User: How does a nanobody hold a site where greasy side chains lie among polar and acidic ones, so that covering one kind risks cutting the other off from water? The target is Phenylacetic acid degradation b, from Gemmatimonadota.

Target sequence: MGHLSGEYLYEIFARQKREDRLEHIGTISAPNAALARAYAWQTYDEQKWFEMVVAPREAFEAVNRDEEPFTLSPAEAR

Starting nanobody: EVQLVESGGGVVQPGGSLRLSCVASRITIGRAIMAWYRQTPGNQRDWLATITKYGTELYADSVKGRFTVSRDNAKNTVYLQMNSLRPEDTALYYCRDAIHDYWGQGTLVTVSS

A model of the two together, with the target as the first chain:
């Protein structure tokens, strides 16, 4: 969820070569995905990228929180 | 410490024009991504325009064709030219450095007959 600034966090993943894995390279703030793409590309423009993607941080699903171990509820298991 | 100082706000009649300035210190705006926002009471800030490192200008649909973002690297200053102003443009206007998440204190624009 964005805060009062009207911006949201986006995580940036990229690879330099077709055969590489996507790796996390940084985080940016932007008001929407279109601007997040532009901001990410220009923030990391000192490298040549085969692929770069952004994902909003809120799209991530927590596996655990606060150092608690992972627990799968009966509903989620089946 | 980075400072962004907006100025140029004021009272103007509908259909009028204003130019806002944002003077930066301790950052080089020609190497930054600079943006303008506005805010009305009780609401989050609305993005208006961005000028990128490469000089590409991006605009929200609500201001496209009426507002123009620009910069003067020698003065380390970003501008927002606002034309054809409407009462709904009344707001506190902020500039920001999008990469480093720095904001100015804002300059008030009032569009009133």
């Amino acid at each position: 969820m964005g805060h009062l600034s009207g911006e949201y966090l986006y995580e940036i993943f990229a690879r330099q070569k077709r055969e590489d894995r996507l790796e996390h390279i940084g985080t940016i703030s932007a008001p929407n995905a279109a601007l997040a793409r532009a901001y990410a590309w220009q923030t990391y423009d000192e490298q040549k990228w085969f692929e770069m993607v952004v994902a909003p941080r809120e799209a991530f699903e927590a596996v655990n929180r606060d150092e608690e171990p992972f627990t799968l509820s009966p509903a989620e298991a089946r | 410490e980075v400072q962004l100082v907006e100025s140029g706000g004021g009272v103007v009649q509908p259909g009028g024009s204003l130019r806002l300035s944002c003077v930066a210190s301790r950052i080089t705006i020609g190497r930054a991504i600079m943006a303008w926002y506005r805010q009305t009471p009780g609401n989050q800030r609305d993005w208006l325009a961005t000028i990128t490192k490469y000089g590409t200008e991006l605009y929200a649909d609500s201001v496209k064709g009426r507002f123009t973002v620009s910069r003067d690297n020698a003065k380390n200053t970003v501008y927002l030219q606002m034309n054809s102003l409407r009462p709904e443009d009344t707001a506190l206007y902020y500039c920001r450095d999008a990469i480093h998440d720095y904001w100015g204190q804002g300059t008030l624009v009032t569009v009133s007959s």

Reply: It needs nonpolar packing alongside partners for buried polar groups. All structures and outcomes here are computed, not measured. Numbering runs sequentially along each chain, without an antibody scheme.

The target presents Leu35, Ala38, Tyr39 and Gln42 on a helix, with Glu7 and Asp45 in loops. The binder meets them with its CDR loops and framework. Each step mutates the binder and is compared with the running best.

User: What comes of glutamate in place of Arg96 and leucine in place of Ile99, in CDR3?

Reply: The pair is predicted to be tolerated, and the start remains the running best. Glu96 trades a salt bridge with target Glu7 for a nearby like charge, while Leu99, like isoleucine, only grazes the target. The bridge seems dispensable here.

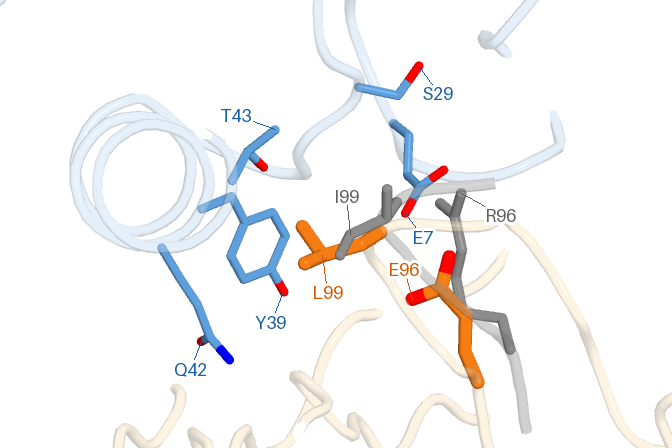
Glu96 and Leu99 with target Glu7, Tyr39 and Thr43; old side chains are gray, new ones orange and target residues blue. Dashes in these pictures mark polar contacts in a single prediction; the text goes by what most predictions agree on, which may be fewer bonds.

User: And leucine in place of Thr52, with tyrosine in place of Leu58, in CDR2?

Reply: This ranks higher and becomes the running best. Threonine hydrogen-bonds to target Gln42; leucine gives that up but lies against Ala38, Tyr39 and Gln42. Tyr58 keeps the contact with target Leu35. Burying more nonpolar surface may help, though neither mutation is tested alone.

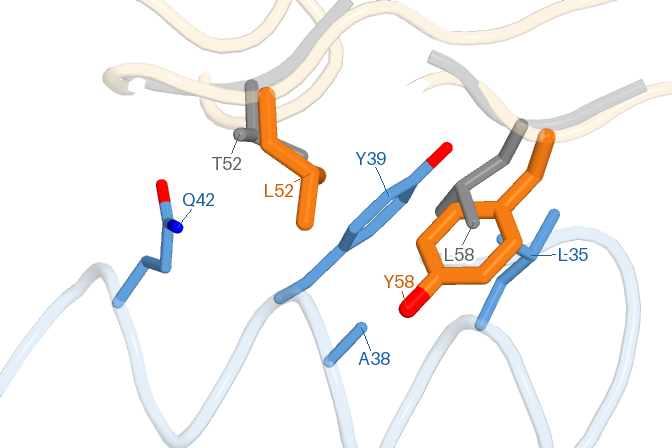
Leu52 and Tyr58 with target Leu35, Ala38, Tyr39 and Gln42.

User: What about leucine in place of Ile33 in CDR1, isoleucine in place of Leu52 and valine in place of Ile99?

Reply: Predicted binding is weaker, so none is kept. Leu33 adds target Gln42 to its Tyr39 contact, but Ile52 only brushes Gln42 and Val99 leaves Tyr39. Shape may matter as much as greasiness.

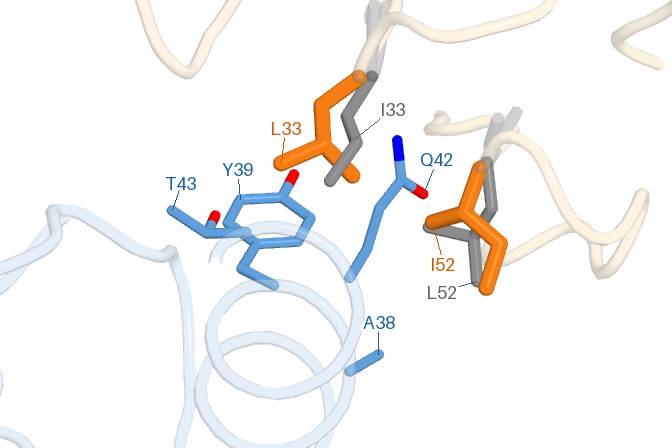
Leu33 and Ile52 with target Ala38, Tyr39 and Gln42.

User: Arginine in place of Thr50 in CDR2, phenylalanine in place of Arg96 and glycine in place of Ala98?

Reply: They are predicted to be severely damaging and are dropped. The original residues engage target Tyr39 and Glu7, including a hydrogen bond from Thr50 to Tyr39. The mutant has no reliable placement, so its contacts cannot show why.

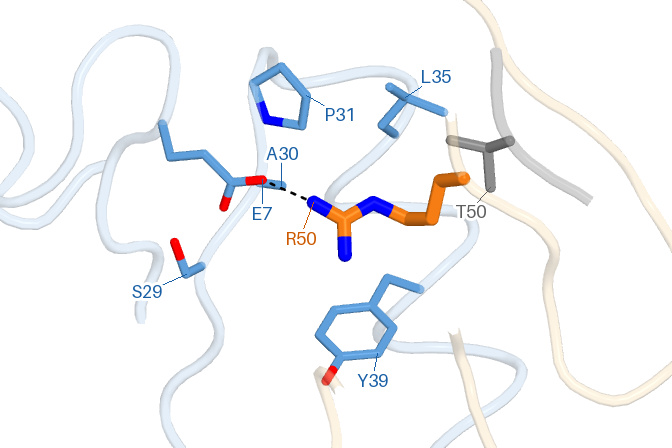
Arg50 with target Pro31, Leu35 and Tyr39.

User: How about threonine in place of Ile33, tryptophan in place of Thr50 and phenylalanine in place of Ala98?

Reply: The ranking is about level, and the running best stands. The binder shifts: Trp50 leaves target Tyr39 for Ala30, Pro31 and Leu35, Phe98 adds Ile28 to its Tyr39 contact, and Thr33 still meets Tyr39. New aromatic packing may offset the lost hydrogen bond from Thr50.

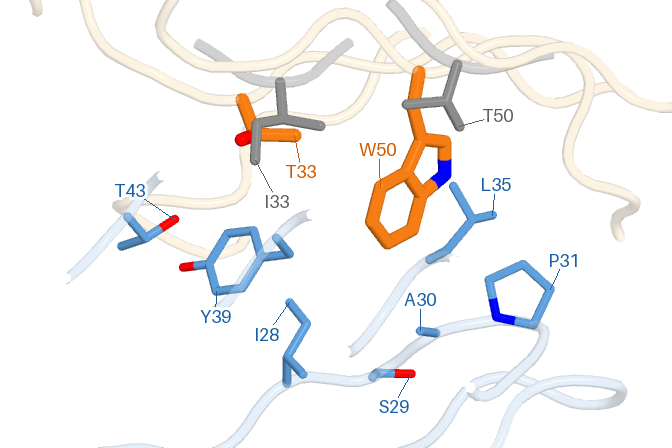
Trp50 and Thr33 with target Pro31, Leu35 and Tyr39.

User: What do arginine in place of Ala35 in CDR1 and phenylalanine in place of Tyr54 in CDR2 do?

Reply: They are predicted to destabilize the complex greatly and are discarded. Binder Ala35 skims target Tyr39, and phenylalanine lacks the hydroxyl with which Tyr54 bonds to target Asp45. Arginine may crowd the interface, but no dependable structure emerges to check.

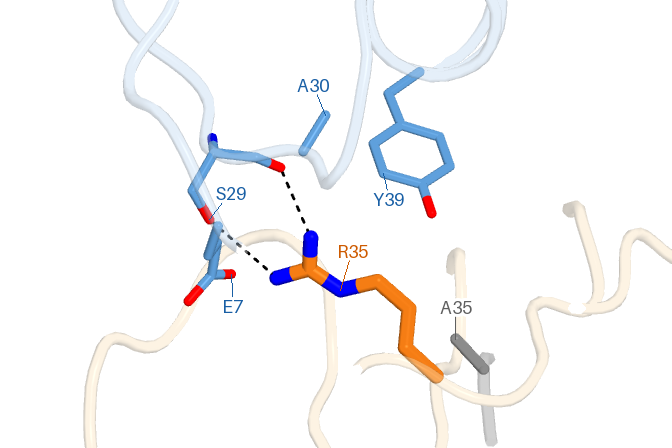
Arg35 with target Glu7, Ser29 and Tyr39.

User: Aspartate in place of Tyr54, proline in place of Ala98 and arginine in place of His100?

Reply: This is superior by the score and becomes the running best. Position 54 exchanges its hydrogen bond to target Asp45 for side-chain and backbone bonds to Gln42, whose amide suits a carboxylate. Pro98 stays on Tyr39 and may stiffen CDR3; position 100 has no lasting contact either way. Binder Gln44 also gains a bond to target Ser5, so credit cannot be assigned.

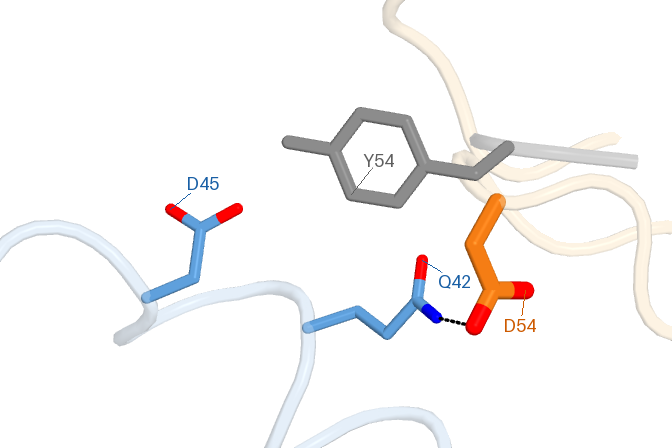
Asp54 with target Gln42 and Asp45.

User: Valine in place of Ile29 and tyrosine in place of Ala32 in CDR1, with leucine in place of Glu57 in CDR2?

Reply: These are predicted to be tolerated, without displacing the running best. None of the three positions steadily touches the target, before or after.

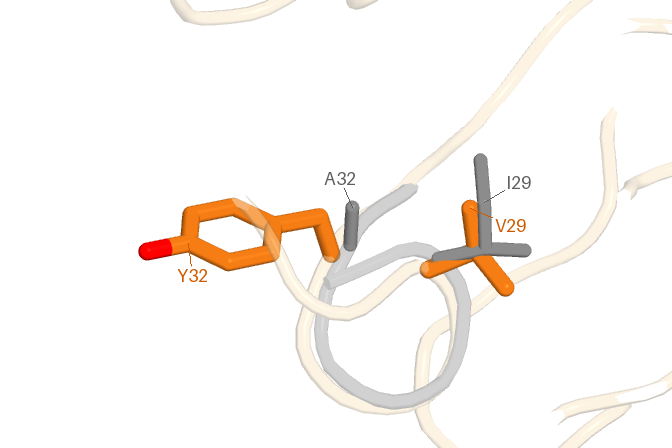
Val29 and Tyr32, with no target residue near enough to draw.

User: Histidine in place of Leu52, with glutamate in place of both Pro98 and Ile99?

Reply: That ranks far lower and is set aside. All three original side chains rest on target Tyr39. Polar and charged replacements plausibly suit that ring poorly, though the mutant's position is too uncertain to read.

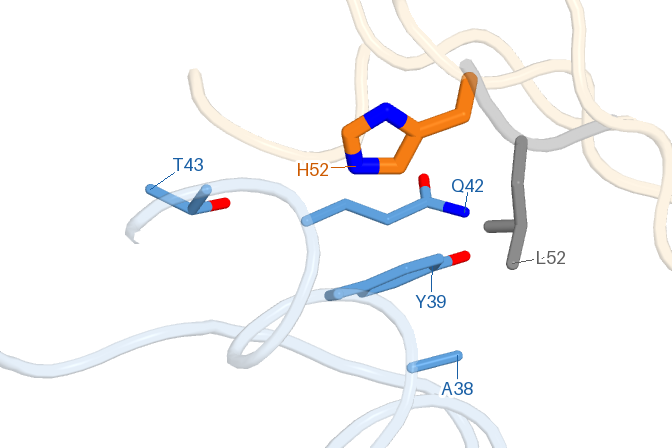
His52 with target Ala38, Tyr39 and Gln42.

User: Valine in place of Ile29, serine in place of Gly30 and leucine in place of Glu57?

Reply: The design is predicted to bind more tightly and becomes the running best. Contacts do not explain it: these positions stay clear of the target, and binder Asp54 even loses its backbone bond to Gln42. The similar, level-ranking step has Tyr32 and lacks Ser30, so either difference could matter.

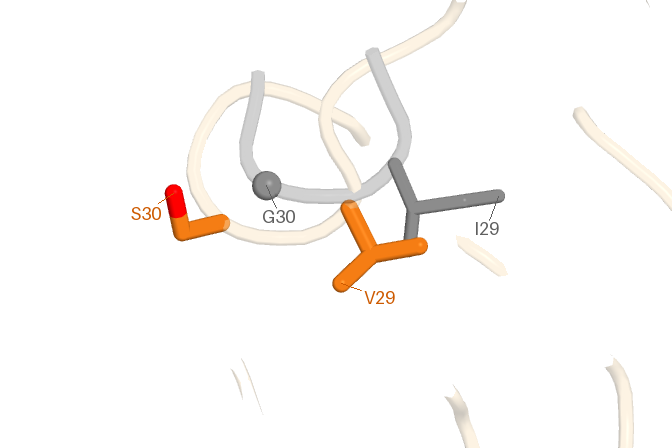
Val29 and Ser30, with no target residue near enough to draw.

User: What follows from methionine in place of Ile33 and asparagine in place of Leu52?

Reply: The pair is inferior by the score and is not kept. Met33 extends from target Tyr39 to Ala38 and Gln42, but polar Asn52 loses leucine's close packing there. Binder Lys53 also loses its hydrogen bonds to Gln42, so methionine's reach apparently fails to compensate.

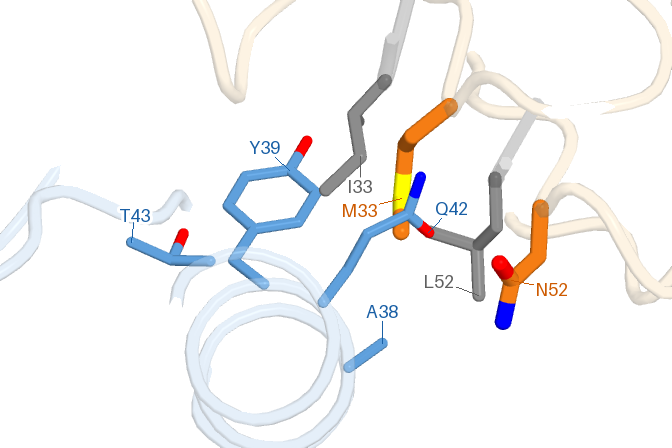
Met33 and Asn52 with target Ala38, Tyr39 and Gln42.

User: And methionine in place of Ile33 with histidine in place of Lys53?

Reply: This ranks lower, leaving the running best unchanged. Met33 spreads as before. Lysine hydrogen-bonds to target Gln42 and forms a salt bridge with Asp45, whereas the shorter, mostly neutral histidine just grazes Gln42. That loss is a plausible cause, though both lower-ranking pairs share Met33.

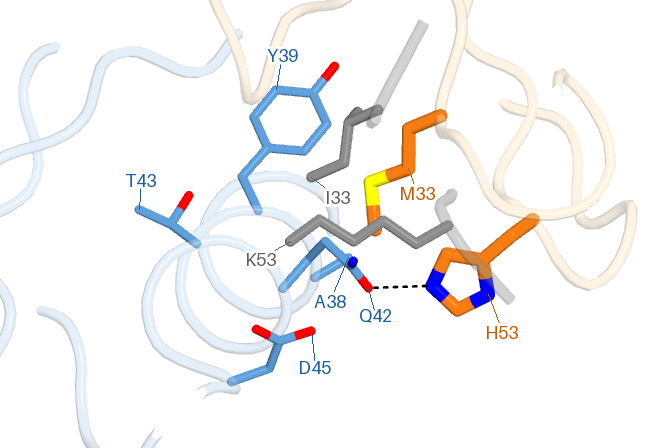
Met33 and His53 with target Tyr39, Gln42 and Asp45.

User: Lysine in place of Asp54 and serine in place of Tyr58?

Reply: Weaker binding is predicted, and both are dropped. Lys54 loses the hydrogen bond to target Gln42, and Ser58 appears too small to cover target Leu35 and Ala38 as the ring does.

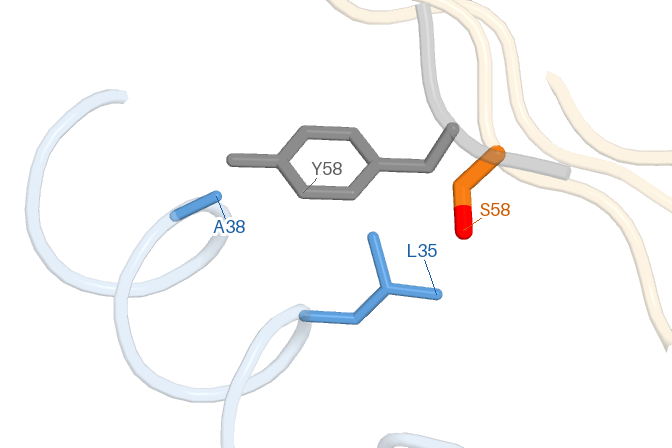
Ser58 with target Leu35 and Ala38.

User: Serine in place of both Ala32 and Asp54, with alanine in place of Pro98?

Reply: The set is predicted to be damaging and is not adopted. The mutated positions explain little: Ser32 stays clear, Ser54 still bonds to target Gln42, and Ala98 still meets Tyr39. Elsewhere, binder Thr50 and Tyr58 lose contact with target Leu35 and Ala38 respectively, suggesting a looser fit.

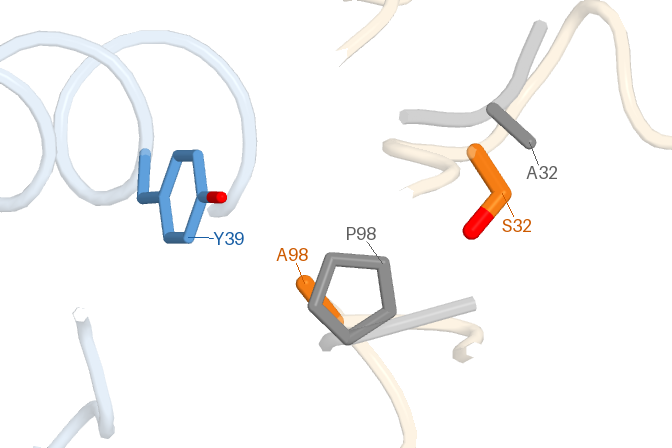
Ala98 and Ser32 with target Tyr39.

User: Threonine in place of Leu52, tyrosine in place of Lys53 and leucine in place of Asp54?

Reply: This is far inferior by the score, so the running best stays. The binder moves, Thr52 and Leu54 lose steady contact, and Tyr53 merely leans on target Gln42. The stretch's hydrogen bonds and its salt bridge to Asp45 vanish, probably a heavy cost.

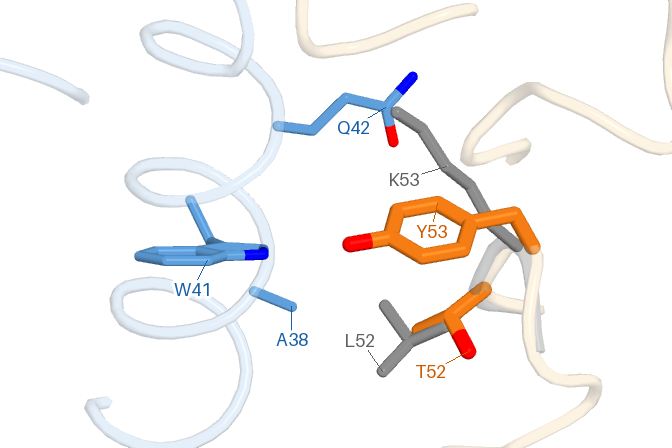
Tyr53 and Thr52 with target Ala38, Trp41 and Gln42, the old binder overlaid on the new pose.

User: Tyrosine in place of Asp54, leucine in place of Tyr58 and valine in place of Ile99?

Reply: They rank much lower and are discarded. Tyr54 regains its bond to target Asp45 but forms none to Gln42. Leu58 keeps target Leu35 and loses Ala38, while Val99 moves from Tyr39 to Ile28. Thinner coverage of the helix may be responsible.

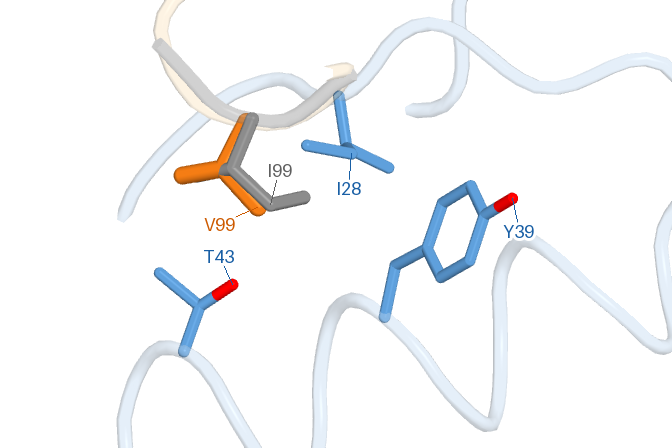
Val99 with target Ile28, Tyr39 and Thr43.

User: Leucine in place of Ala35, alanine in place of Leu52 and valine in place of Pro98?

Reply: Marked destabilization of the complex is predicted, so none is carried forward. Binder Leu35 now presses on target Tyr39, and Val98 keeps proline's contact there, but the binder shifts and Ile99 leaves that ring. Ala52 hardly reaches Gln42. Bulk in one spot seemingly cannot replace packing lost in another.

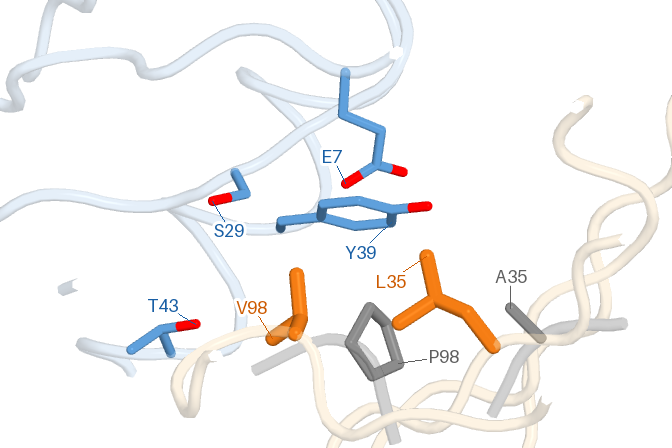
Val98 and binder Leu35 with target Glu7, Tyr39 and Thr43.

User: Isoleucine in place of Leu52 and alanine in place of Pro98?

Reply: The pair is predicted to bind far more weakly and is dropped. Ile52 retains target Tyr39 and Gln42 but misses Ala38; Ala98 still touches Tyr39. So small a contact change hardly explains the fall, although altered branching and a more flexible CDR3 could contribute.

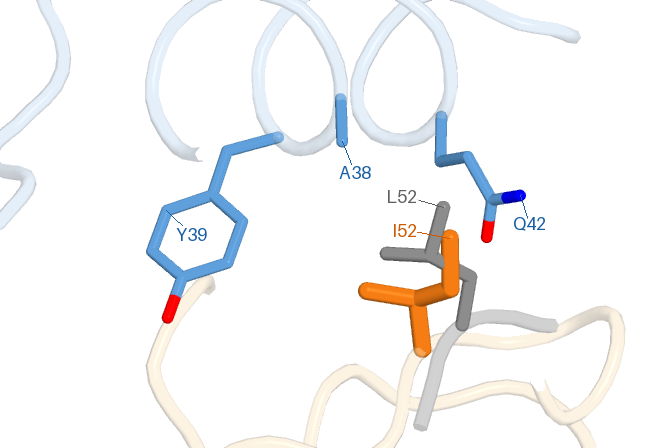
Ile52 with target Ala38, Tyr39 and Gln42.

User: Which design is best overall?

Reply: The one carrying Val29, Ser30, Leu52, Asp54, Leu57, Tyr58, Pro98 and Arg100. It ranks far higher than the start, with moderate confidence in its predicted interface.

Final sequence: EVQLVESGGGVVQPGGSLRLSCVASRITVSRAIMAWYRQTPGNQRDWLATILKDGTLYYADSVKGRFTVSRDNAKNTVYLQMNSLRPEDTALYYCRDPIRDYWGQGTLVTVSS

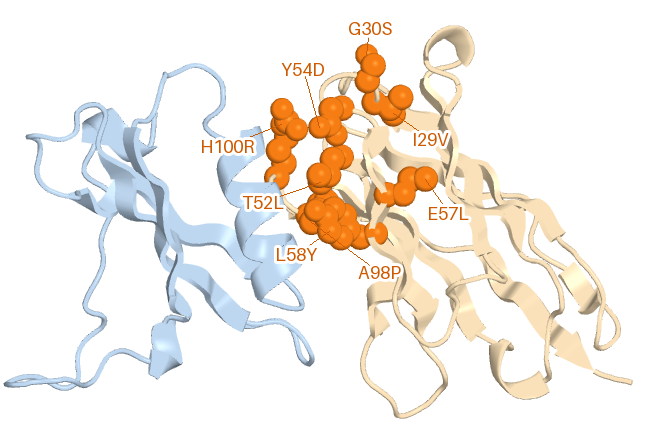
The final complex, with the target pale blue, the binder pale orange and side chains differing from the start as orange spheres.

User: So what does this target want from a binder?

Reply: The predictions favor close nonpolar cover of its helix. Binder Ile33, Thr50, Leu52, Pro98 and Ile99 surround target Tyr39, while Trp47 and Tyr58 cover target Leu35. Leucine is the preferred shape at 52, and an aromatic ring at 58.

The polar edge is best served by Lys53, linking target Gln42 and Asp45, and Asp54, hydrogen-bonding to Gln42. Binder Tyr37 and Arg96 meet target Glu7, though the salt bridge seems negotiable.

The predictions argue against replacing Leu52, shrinking Tyr58, enlarging binder Ala35, removing the polar bonds at 53 and 54, or placing charges against target Tyr39. Since every step combines mutations, these preferences remain inferences.